Mutating a nanobody against a bacterial response regulatory domain-containing protein

Target, a bacterial response regulatory domain-containing protein: MPYKILLIDDDPFIVEMYVLKFKDEHFTIEVASNGEDGVKKAKSFAPDVILLDVVMPGIDGFQTLELLRKEGNARKIIMLTNLGQKEDVERGMKLGADDYIVKAHFTPSEVVAKVRSVLGIT

Starting nanobody, numbered sequentially along the chain: EVQLVESGGGLVQPGRSLTLSCAASGFTVSTSLLGWYRQAPGKQRELVAAIEGDFLMYADSVKGRFTISRDNAKNSIYLQMNSLRPEDTALYYCARFIFFFRGDSVVWGQGTQVTVSS

Here is the predicted structure of the unmutated complex.
Amino acid sequence: MPYKILLIDDDPFIVEMYVLKFKDEHFTIEVASNGEDGVKKAKSFAPDVILLDVVMPGIDGFQTLELLRKEGNARKIIMLTNLGQKEDVERGMKLGADDYIVKAHFTPSEVVAKVRSVLGIT
Amino acid sequence: EVQLVESGGGLVQPGRSLTLSCAASGFTVSTSLLGWYRQAPGKQRELVAAIEGDFLMYADSVKGRFTISRDNAKNSIYLQMNSLRPEDTALYYCARFIFFFRGDSVVWGQGTQVTVSS
């Protein structure tokens, strides 16, 4: 069974690029376009890794992360966002993220490599 | 300034081929994440193919028929479209993925029209 990724991000064009990339890398991927939908899909889809953007309408990625952890979600959560100040990274890690990726610093191939590392696979 | 200029669109019969070109300026294609999107009338713009270094990615609907490529000397990318179908009719956009602080993450060209009609 392929590993399952949930991508929570409201940018439809970037989402489509990551979907194509992860499918081509043999993952099963599902998308939520906002934090509320992301929390619901985290339960129903039961992903192995959640990739979570911060800047989204409605509840933001930090609020979404808090909700996921409060509901006892023990899955791997990687922040995948353009918000890359030291304070932002520290906040995400403090709230329980397993890693924090600033999109501008990592190619899609490098993001996949981070996901594989978090999952303990090559 | 960053620019993407598409060309090579046209009217073709089903089963025929076209090559689209995208000339880039203001940045180097060899170090960029680039792709082709298309938008059919009344539909959302969708990703067709993308290139990242030597890695090539294709939407399922075009896999085996379309080929994305890059020419670093001409600072350009291409989309070779074979076995064209009426459902491939769309405005085709060259795209560069850029990650801005506030989430504006794709720079678009003007688009080039491909019409596949019997």

The structures and binding effects described here were predicted by computation, and experiments might show something different.

The first step, F99S in the binder's CDR3 loop, was predicted to be an affinity-reducing change. The ring of Phe99 had rested against Ile14, Lys103 and Ala104 of the target, whereas the serine variant could not be placed reliably. Serine is small and polar, so it probably left uncovered a nonpolar surface that the ring had buried. The starting nanobody remained the working design.

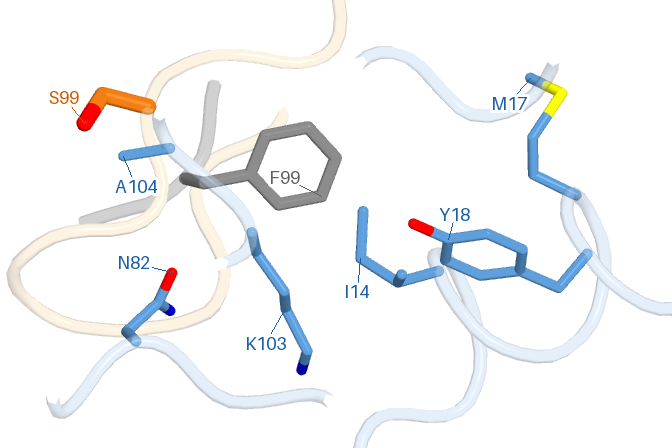
F99S near target Ile14, Lys103 and Ala104, with the old side chain in gray, the new one in orange and target residues in blue. These views use one predicted model apiece and draw its polar contacts as dashes; the description keeps to bonds found in a majority of the models.

According to the prediction, F99M made the binder worse at holding the target. Methionine kept the hydrophobic character of Phe99, but again no dependable bound arrangement emerged. This suggested that the target surface around Ile14 and Lys103 needed more than a greasy partner, and that a flat, rigid ring suited it better than a flexible chain. Phe99 was retained.

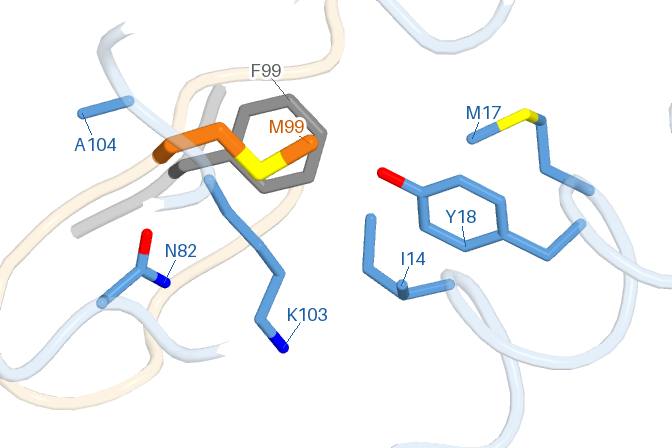
F99M beside target Ile14, Met17, Tyr18 and Lys103.

When G103A was applied to CDR3, predicted binding went down sharply. The binder's Gly103 had only grazed target Asp11 and Asn82, and the variant's placement was too uncertain to interpret. Glycine can adopt backbone angles that strain other residues, so the added methyl group may have distorted the loop or simply lacked room. The mutation was discarded.

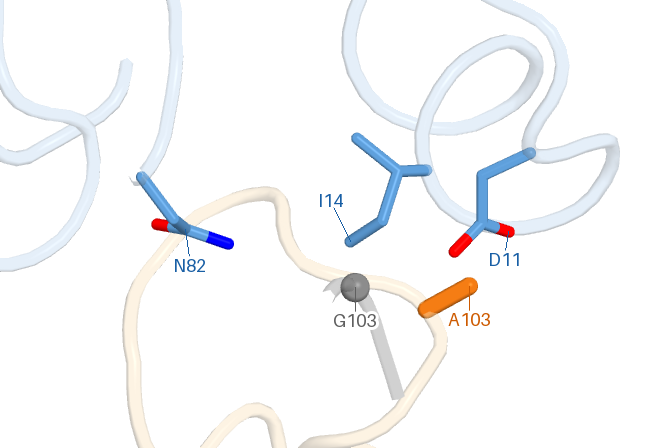
G103A laid onto the earlier design's pose, near target Asp11, Ile14 and Asn82.

Next to the working design, the S105Y variant was predicted to bind far worse. In CDR3, Ser105 had formed a hydrogen bond to target Asp11 and lain against target Ile14. No trustworthy complex was obtained with tyrosine. Although it also carries a hydroxyl, that group sits at the end of a large ring, which probably could not fit where serine had. Ser105 stayed.

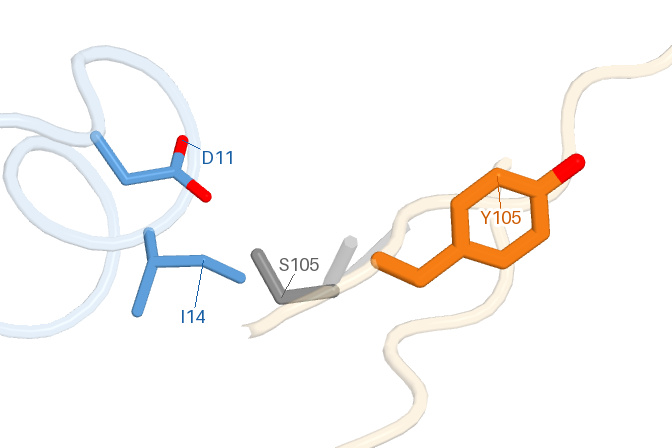
S105Y with target Asp11 and Ile14.

In the modelled complex, the CDR2 mutation M57I was roughly affinity-neutral. Isoleucine preserved the methionine's contacts with Leu20 and Lys21 on a target helix and also reached Asp24. Elsewhere, the binder's Phe55, Phe97 and Phe99 gained contacts, while its Leu33 lost target Pro108 and its Glu52 lost a salt bridge to target Lys21 and a hydrogen bond to target Thr107. These gains and losses may have cancelled, and Met57 was kept.

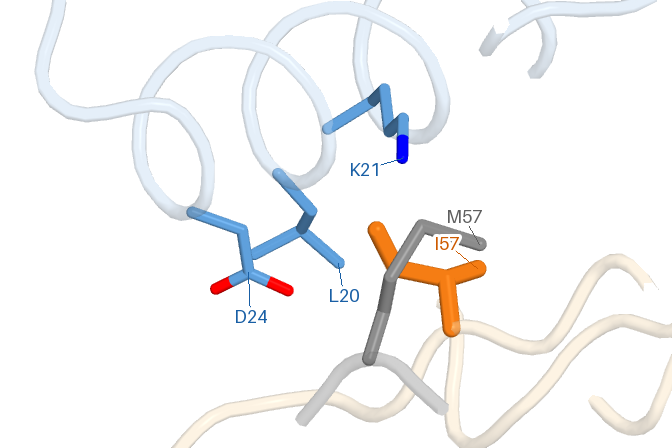
M57I alongside target Leu20, Lys21 and Asp24.

F100S, in CDR3, made the binder better at holding the target, according to the prediction. Residue 100 hydrogen-bonded to target Asn82 through its backbone both before and after, so that bond did not need the ring. The new contacts came from the neighboring Phe101, which settled against target Val102 and His105. Removing one bulky side chain may have let the next find a better position. F100S entered the working design.

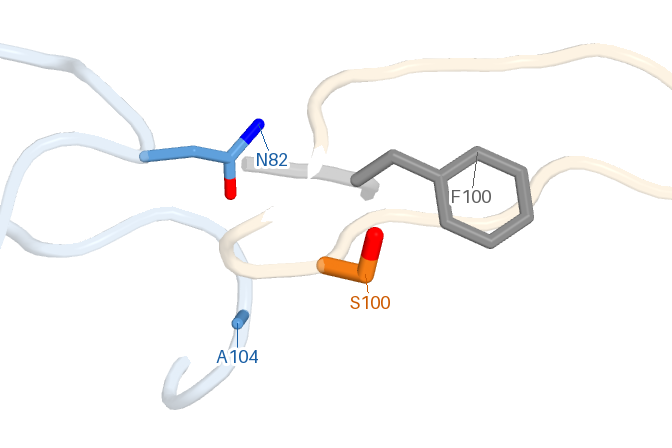
F100S near target Asn82 and Ala104.

With D104Y applied to CDR3, computed binding fell steeply. The binder's Asp104 had made a salt bridge to target Lys103 and a hydrogen bond to target Asn82, and had leaned on target Ile14. It also lay near the like charges of target Asp9 and Asp11. Tyrosine would remove that repulsion, but at the cost of the salt bridge and with much added bulk. The variant had no reliable bound structure to confirm this reading, and it was set aside.

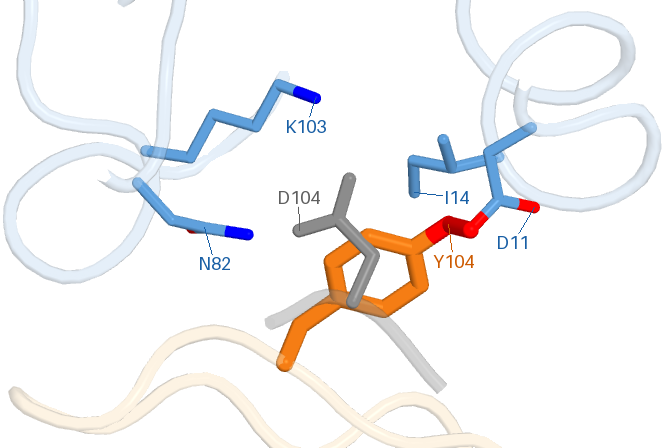
D104Y among target Asp11, Ile14, Asn82 and Lys103.

Compared with the working design, the L33V variant was predicted to bind far better. This CDR1 residue sat against target Met17 and Pro108 as either leucine or valine, so the contacts alone did not explain the gain. Valine is shorter and has fewer conformations to give up on binding, and it may have fitted this nonpolar patch with less strain. The working design now carried L33V/F100S.

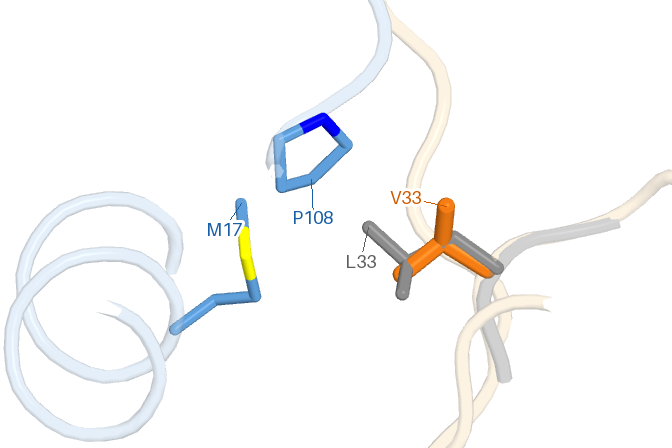
L33V facing target Met17 and Pro108.

The next step, M57F, was a strongly affinity-reducing change in the model. Phenylalanine met the same target residues as the binder's Met57, namely Leu20, Lys21 and Asp24, leaving no lost contact to blame. Since isoleucine had been tolerated earlier, one inference was that this helix face accepted aliphatic side chains more readily than a broad, rigid ring. Methionine remained.

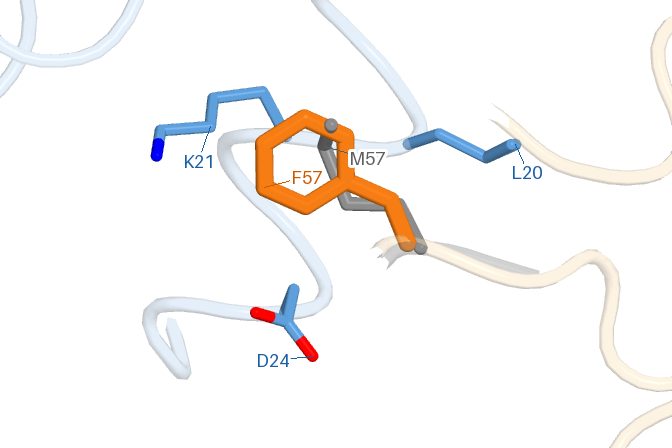
M57F alongside target Leu20, Lys21 and Asp24.

By the prediction, S105P left the binder much worse at holding the target. Ser105 by now only brushed target Ile14, and proline made fuller contact with it. However, the rest of CDR3 shifted: Phe101 exchanged target Val102 and His105 for Asn82, Phe99 reached target Pro108, and Asp104 moved away from target Asp9. Proline restricts the backbone and may have reshaped the loop. Together with the tyrosine result, this suggested a need for a small, unconstraining residue, and serine was kept.

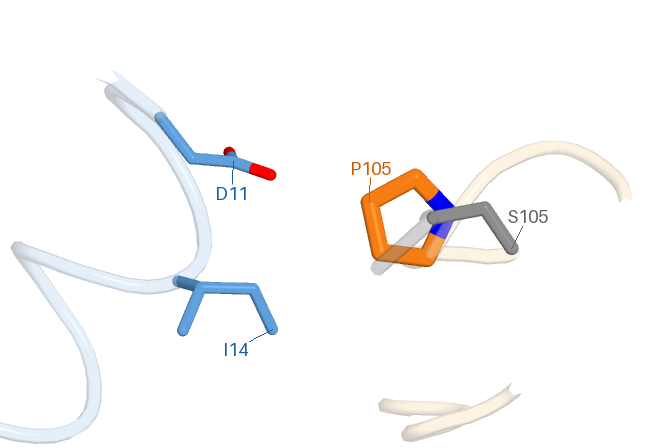
S105P with target Asp11 and Ile14.

When D104Y was applied to the design that now included Val33, predicted binding went down a long way. Once more the variant could not be positioned with confidence, and the aspartate it replaced had been bonded to target Lys103 and Asn82. The improvement in CDR1 apparently had not made this part of CDR3 any more tolerant of a large neutral ring. Asp104 stayed.

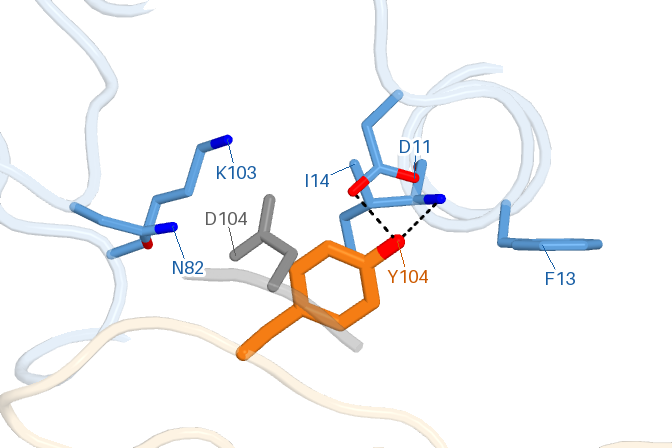
D104Y with target Asp11, Phe13, Ile14, Asn82 and Lys103.

Relative to the working design, the V106M variant bound far worse in the model. Val106, in CDR3, had only skimmed target Phe13 and Ile14. The longer methionine pressed against Phe13, but the binder's Met57 lost contact with target Asp24, as did its Phe99 with target Tyr18. The extra length may have nudged the partners out of register, so that a local gain cost contacts elsewhere. Valine was retained.

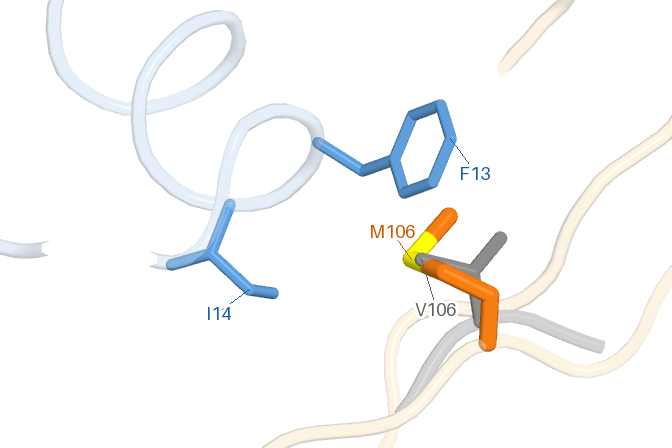
V106M beside target Phe13 and Ile14.

For the binder in complex with the target, F55S was predicted to be affinity-enhancing. In CDR2, Phe55 had made only glancing contact with target Lys21, Glu25 and Ser109, a polar neighborhood with little to offer an aromatic ring. Serine formed a hydrogen bond to Lys21, and its small polar side chain plausibly suited these surroundings better. The working design became L33V/F55S/F100S.

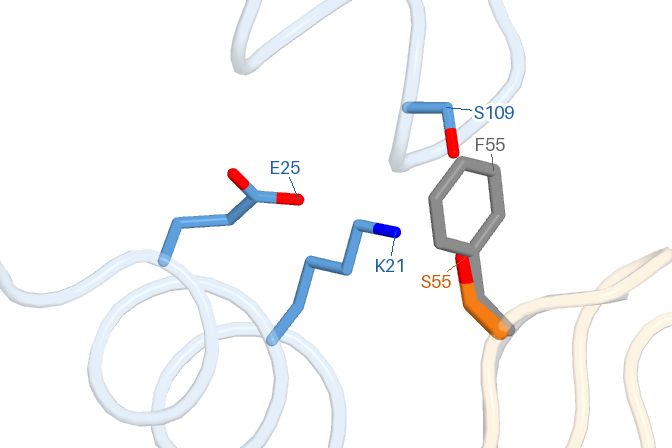
F55S near target Lys21, Glu25 and Ser109.

According to the prediction, S55T made the binder neither appreciably better nor worse at holding the target. Threonine gave up the hydrogen bond to target Lys21 and lay only loosely against that residue and Asp24. The binder's Glu52 also lost its bond to target Thr107. The earlier benefit at position 55 may therefore have owed more to replacing the ring with a small polar group than to a particular hydrogen bond. Ser55 was kept.

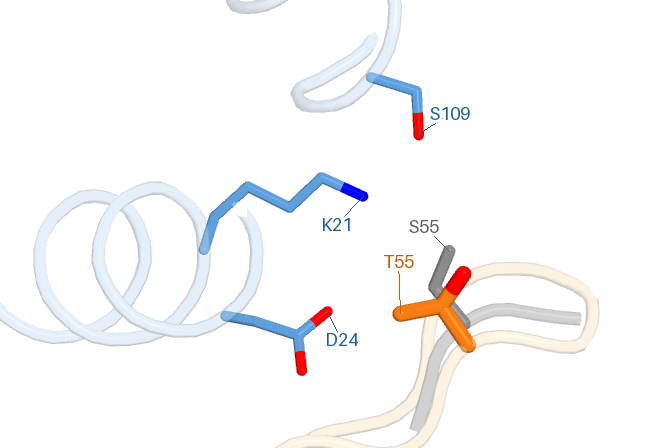
S55T near target Lys21, Asp24 and Ser109.

When L56F was applied to CDR2, computed binding stayed essentially flat. Both side chains made only marginal contact with target Asp24. Position 56 seemed to lie at the fringe of the interface, where a ring mattered little, in contrast to the adjacent position 57. The mutation was not carried forward.

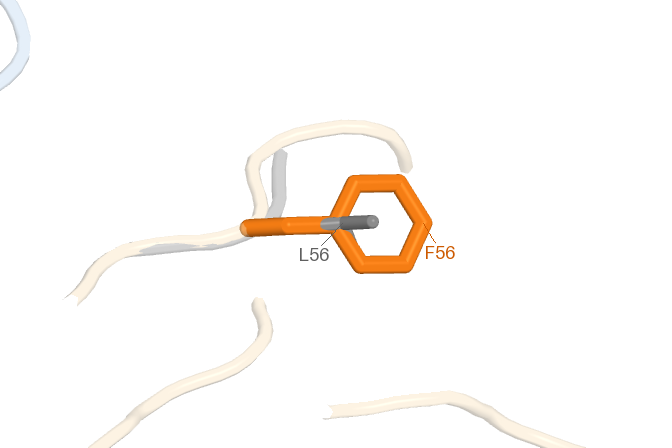
L56F, with no target residue close enough to be drawn.

Next to the working design, the F99L variant was expected to bind worse. Phe99 by this stage spanned target Ile14, Met17, Tyr18 and Lys103, of which leucine kept only Ile14. The binder's Phe101 also lost target His105. A new hydrogen bond from binder Ser105 to target Asp11 and less repulsion around binder Asp104 evidently did not compensate. As with serine and methionine, the likely shortcoming was the absence of a broad aromatic surface, and Phe99 stayed.

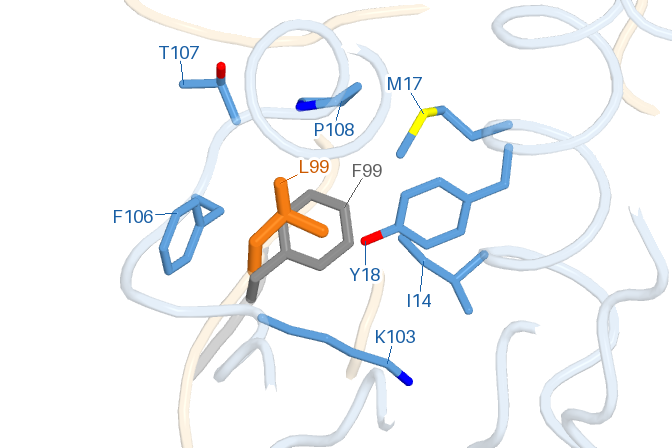
F99L among target Ile14, Met17, Tyr18 and Lys103.

D104T was an affinity-reducing change in the modelled complex. Threonine still rested on target Ile14 and Lys103 and escaped the repulsion from target Asp9 and Asp11. However, it made neither the salt bridge to Lys103 nor the hydrogen bond to target Asn82, and the binder's Phe101 lost target Val102. The aspartate's polar bonds thus appeared to outweigh the cost of its acidic neighbors, and it was retained.

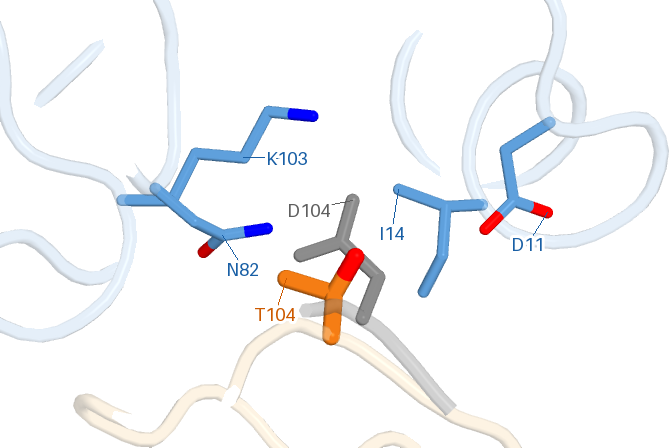
D104T among target Asp11, Ile14, Asn82 and Lys103.

The prediction was that E52I made the binder far worse at holding the target. From CDR2, Glu52 had formed a salt bridge with target Lys21 and hydrogen bonds with target Thr107 and Ser109, including the latter's backbone. Isoleucine offered only nonpolar contact with target Met17 and Pro108, while the binder's framework Leu47 lost its own contact with Met17. Loss of the polar network was the likeliest cause, and Glu52 stayed.

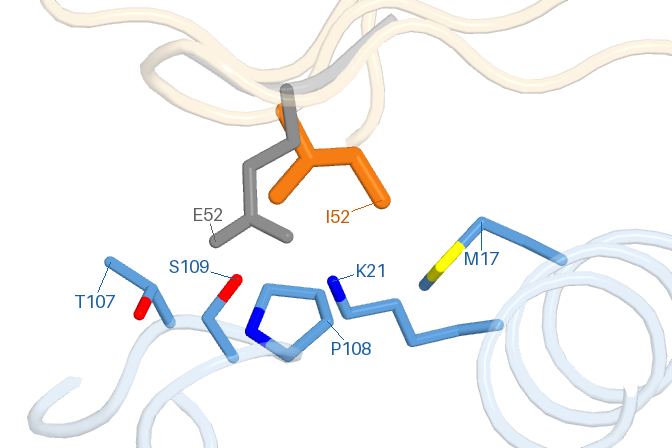
E52I with target Met17, Lys21, Thr107, Pro108 and Ser109.

With V33Y applied to CDR1, predicted binding dropped greatly. Tyrosine kept valine's contact with target Pro108 but not with Met17. The binder's Ser55 also lost its hydrogen bond to target Lys21, and its Phe97 parted from target Ile14. Taken with the advantage of valine over leucine, this suggested a tight space in which larger side chains held the surfaces apart. Val33 was kept.

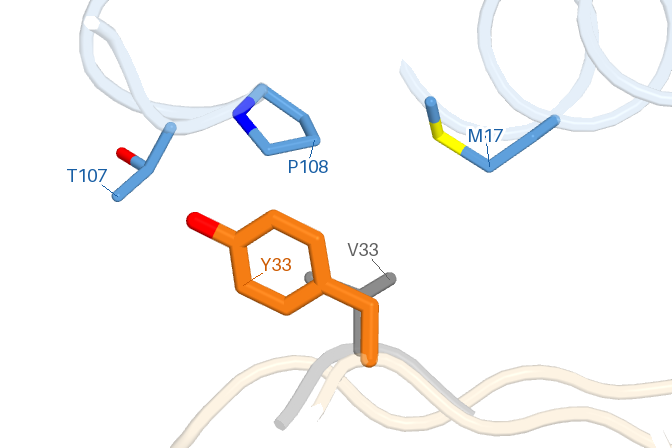
V33Y facing target Met17, Thr107 and Pro108.

The best design overall was L33V/F55S/F100S, which had a confidently modelled interface and was predicted to bind far better than the starting nanobody.

Final sequence: EVQLVESGGGLVQPGRSLTLSCAASGFTVSTSVLGWYRQAPGKQRELVAAIEGDSLMYADSVKGRFTISRDNAKNSIYLQMNSLRPEDTALYYCARFIFSFRGDSVVWGQGTQVTVSS

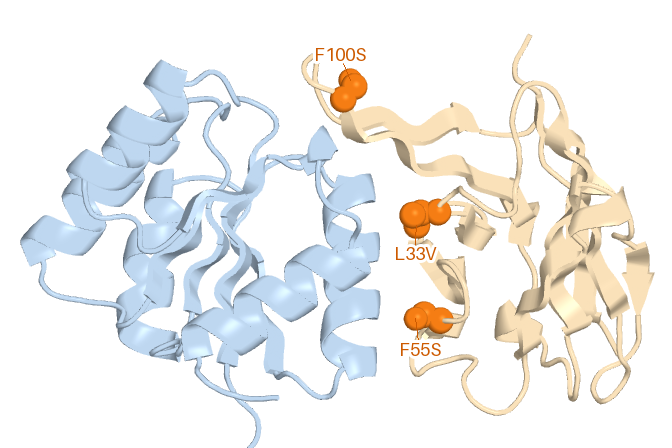
The whole final complex, with the target in pale blue, the binder in pale orange and the side chains changed by L33V/F55S/F100S as orange spheres.

The predictions favored a binder that covered the target's nonpolar helical surface with side chains of closely matched size. Compact Val33 suited target Met17 and Pro108, while aromatic Phe99 spanned target Ile14, Met17, Tyr18 and Lys103. Other binder residues contributed contacts but were never varied: framework Tyr37, Arg45 and Trp108 around target Phe13, Leu47 along target Glu16, Met17 and Leu20, Phe97 on target Ile14 and Met17, and Phe101 on target Val102, Ala104 and His105.

The predictions also favored acidic anchors at binder positions 52 and 104, paired with target Lys21 and Lys103 and supported by hydrogen bonds. Elsewhere on the binder, they preferred a small polar residue at 55, an aliphatic one at 57 and serine at 100, with Gly103, Ser105 and Val106 left intact. The changes to avoid were removing either anchor's charge or the ring at 99, placing a ring at 33, 55 or 57, and adding bulk or rigidity to CDR3 between positions 103 and 106.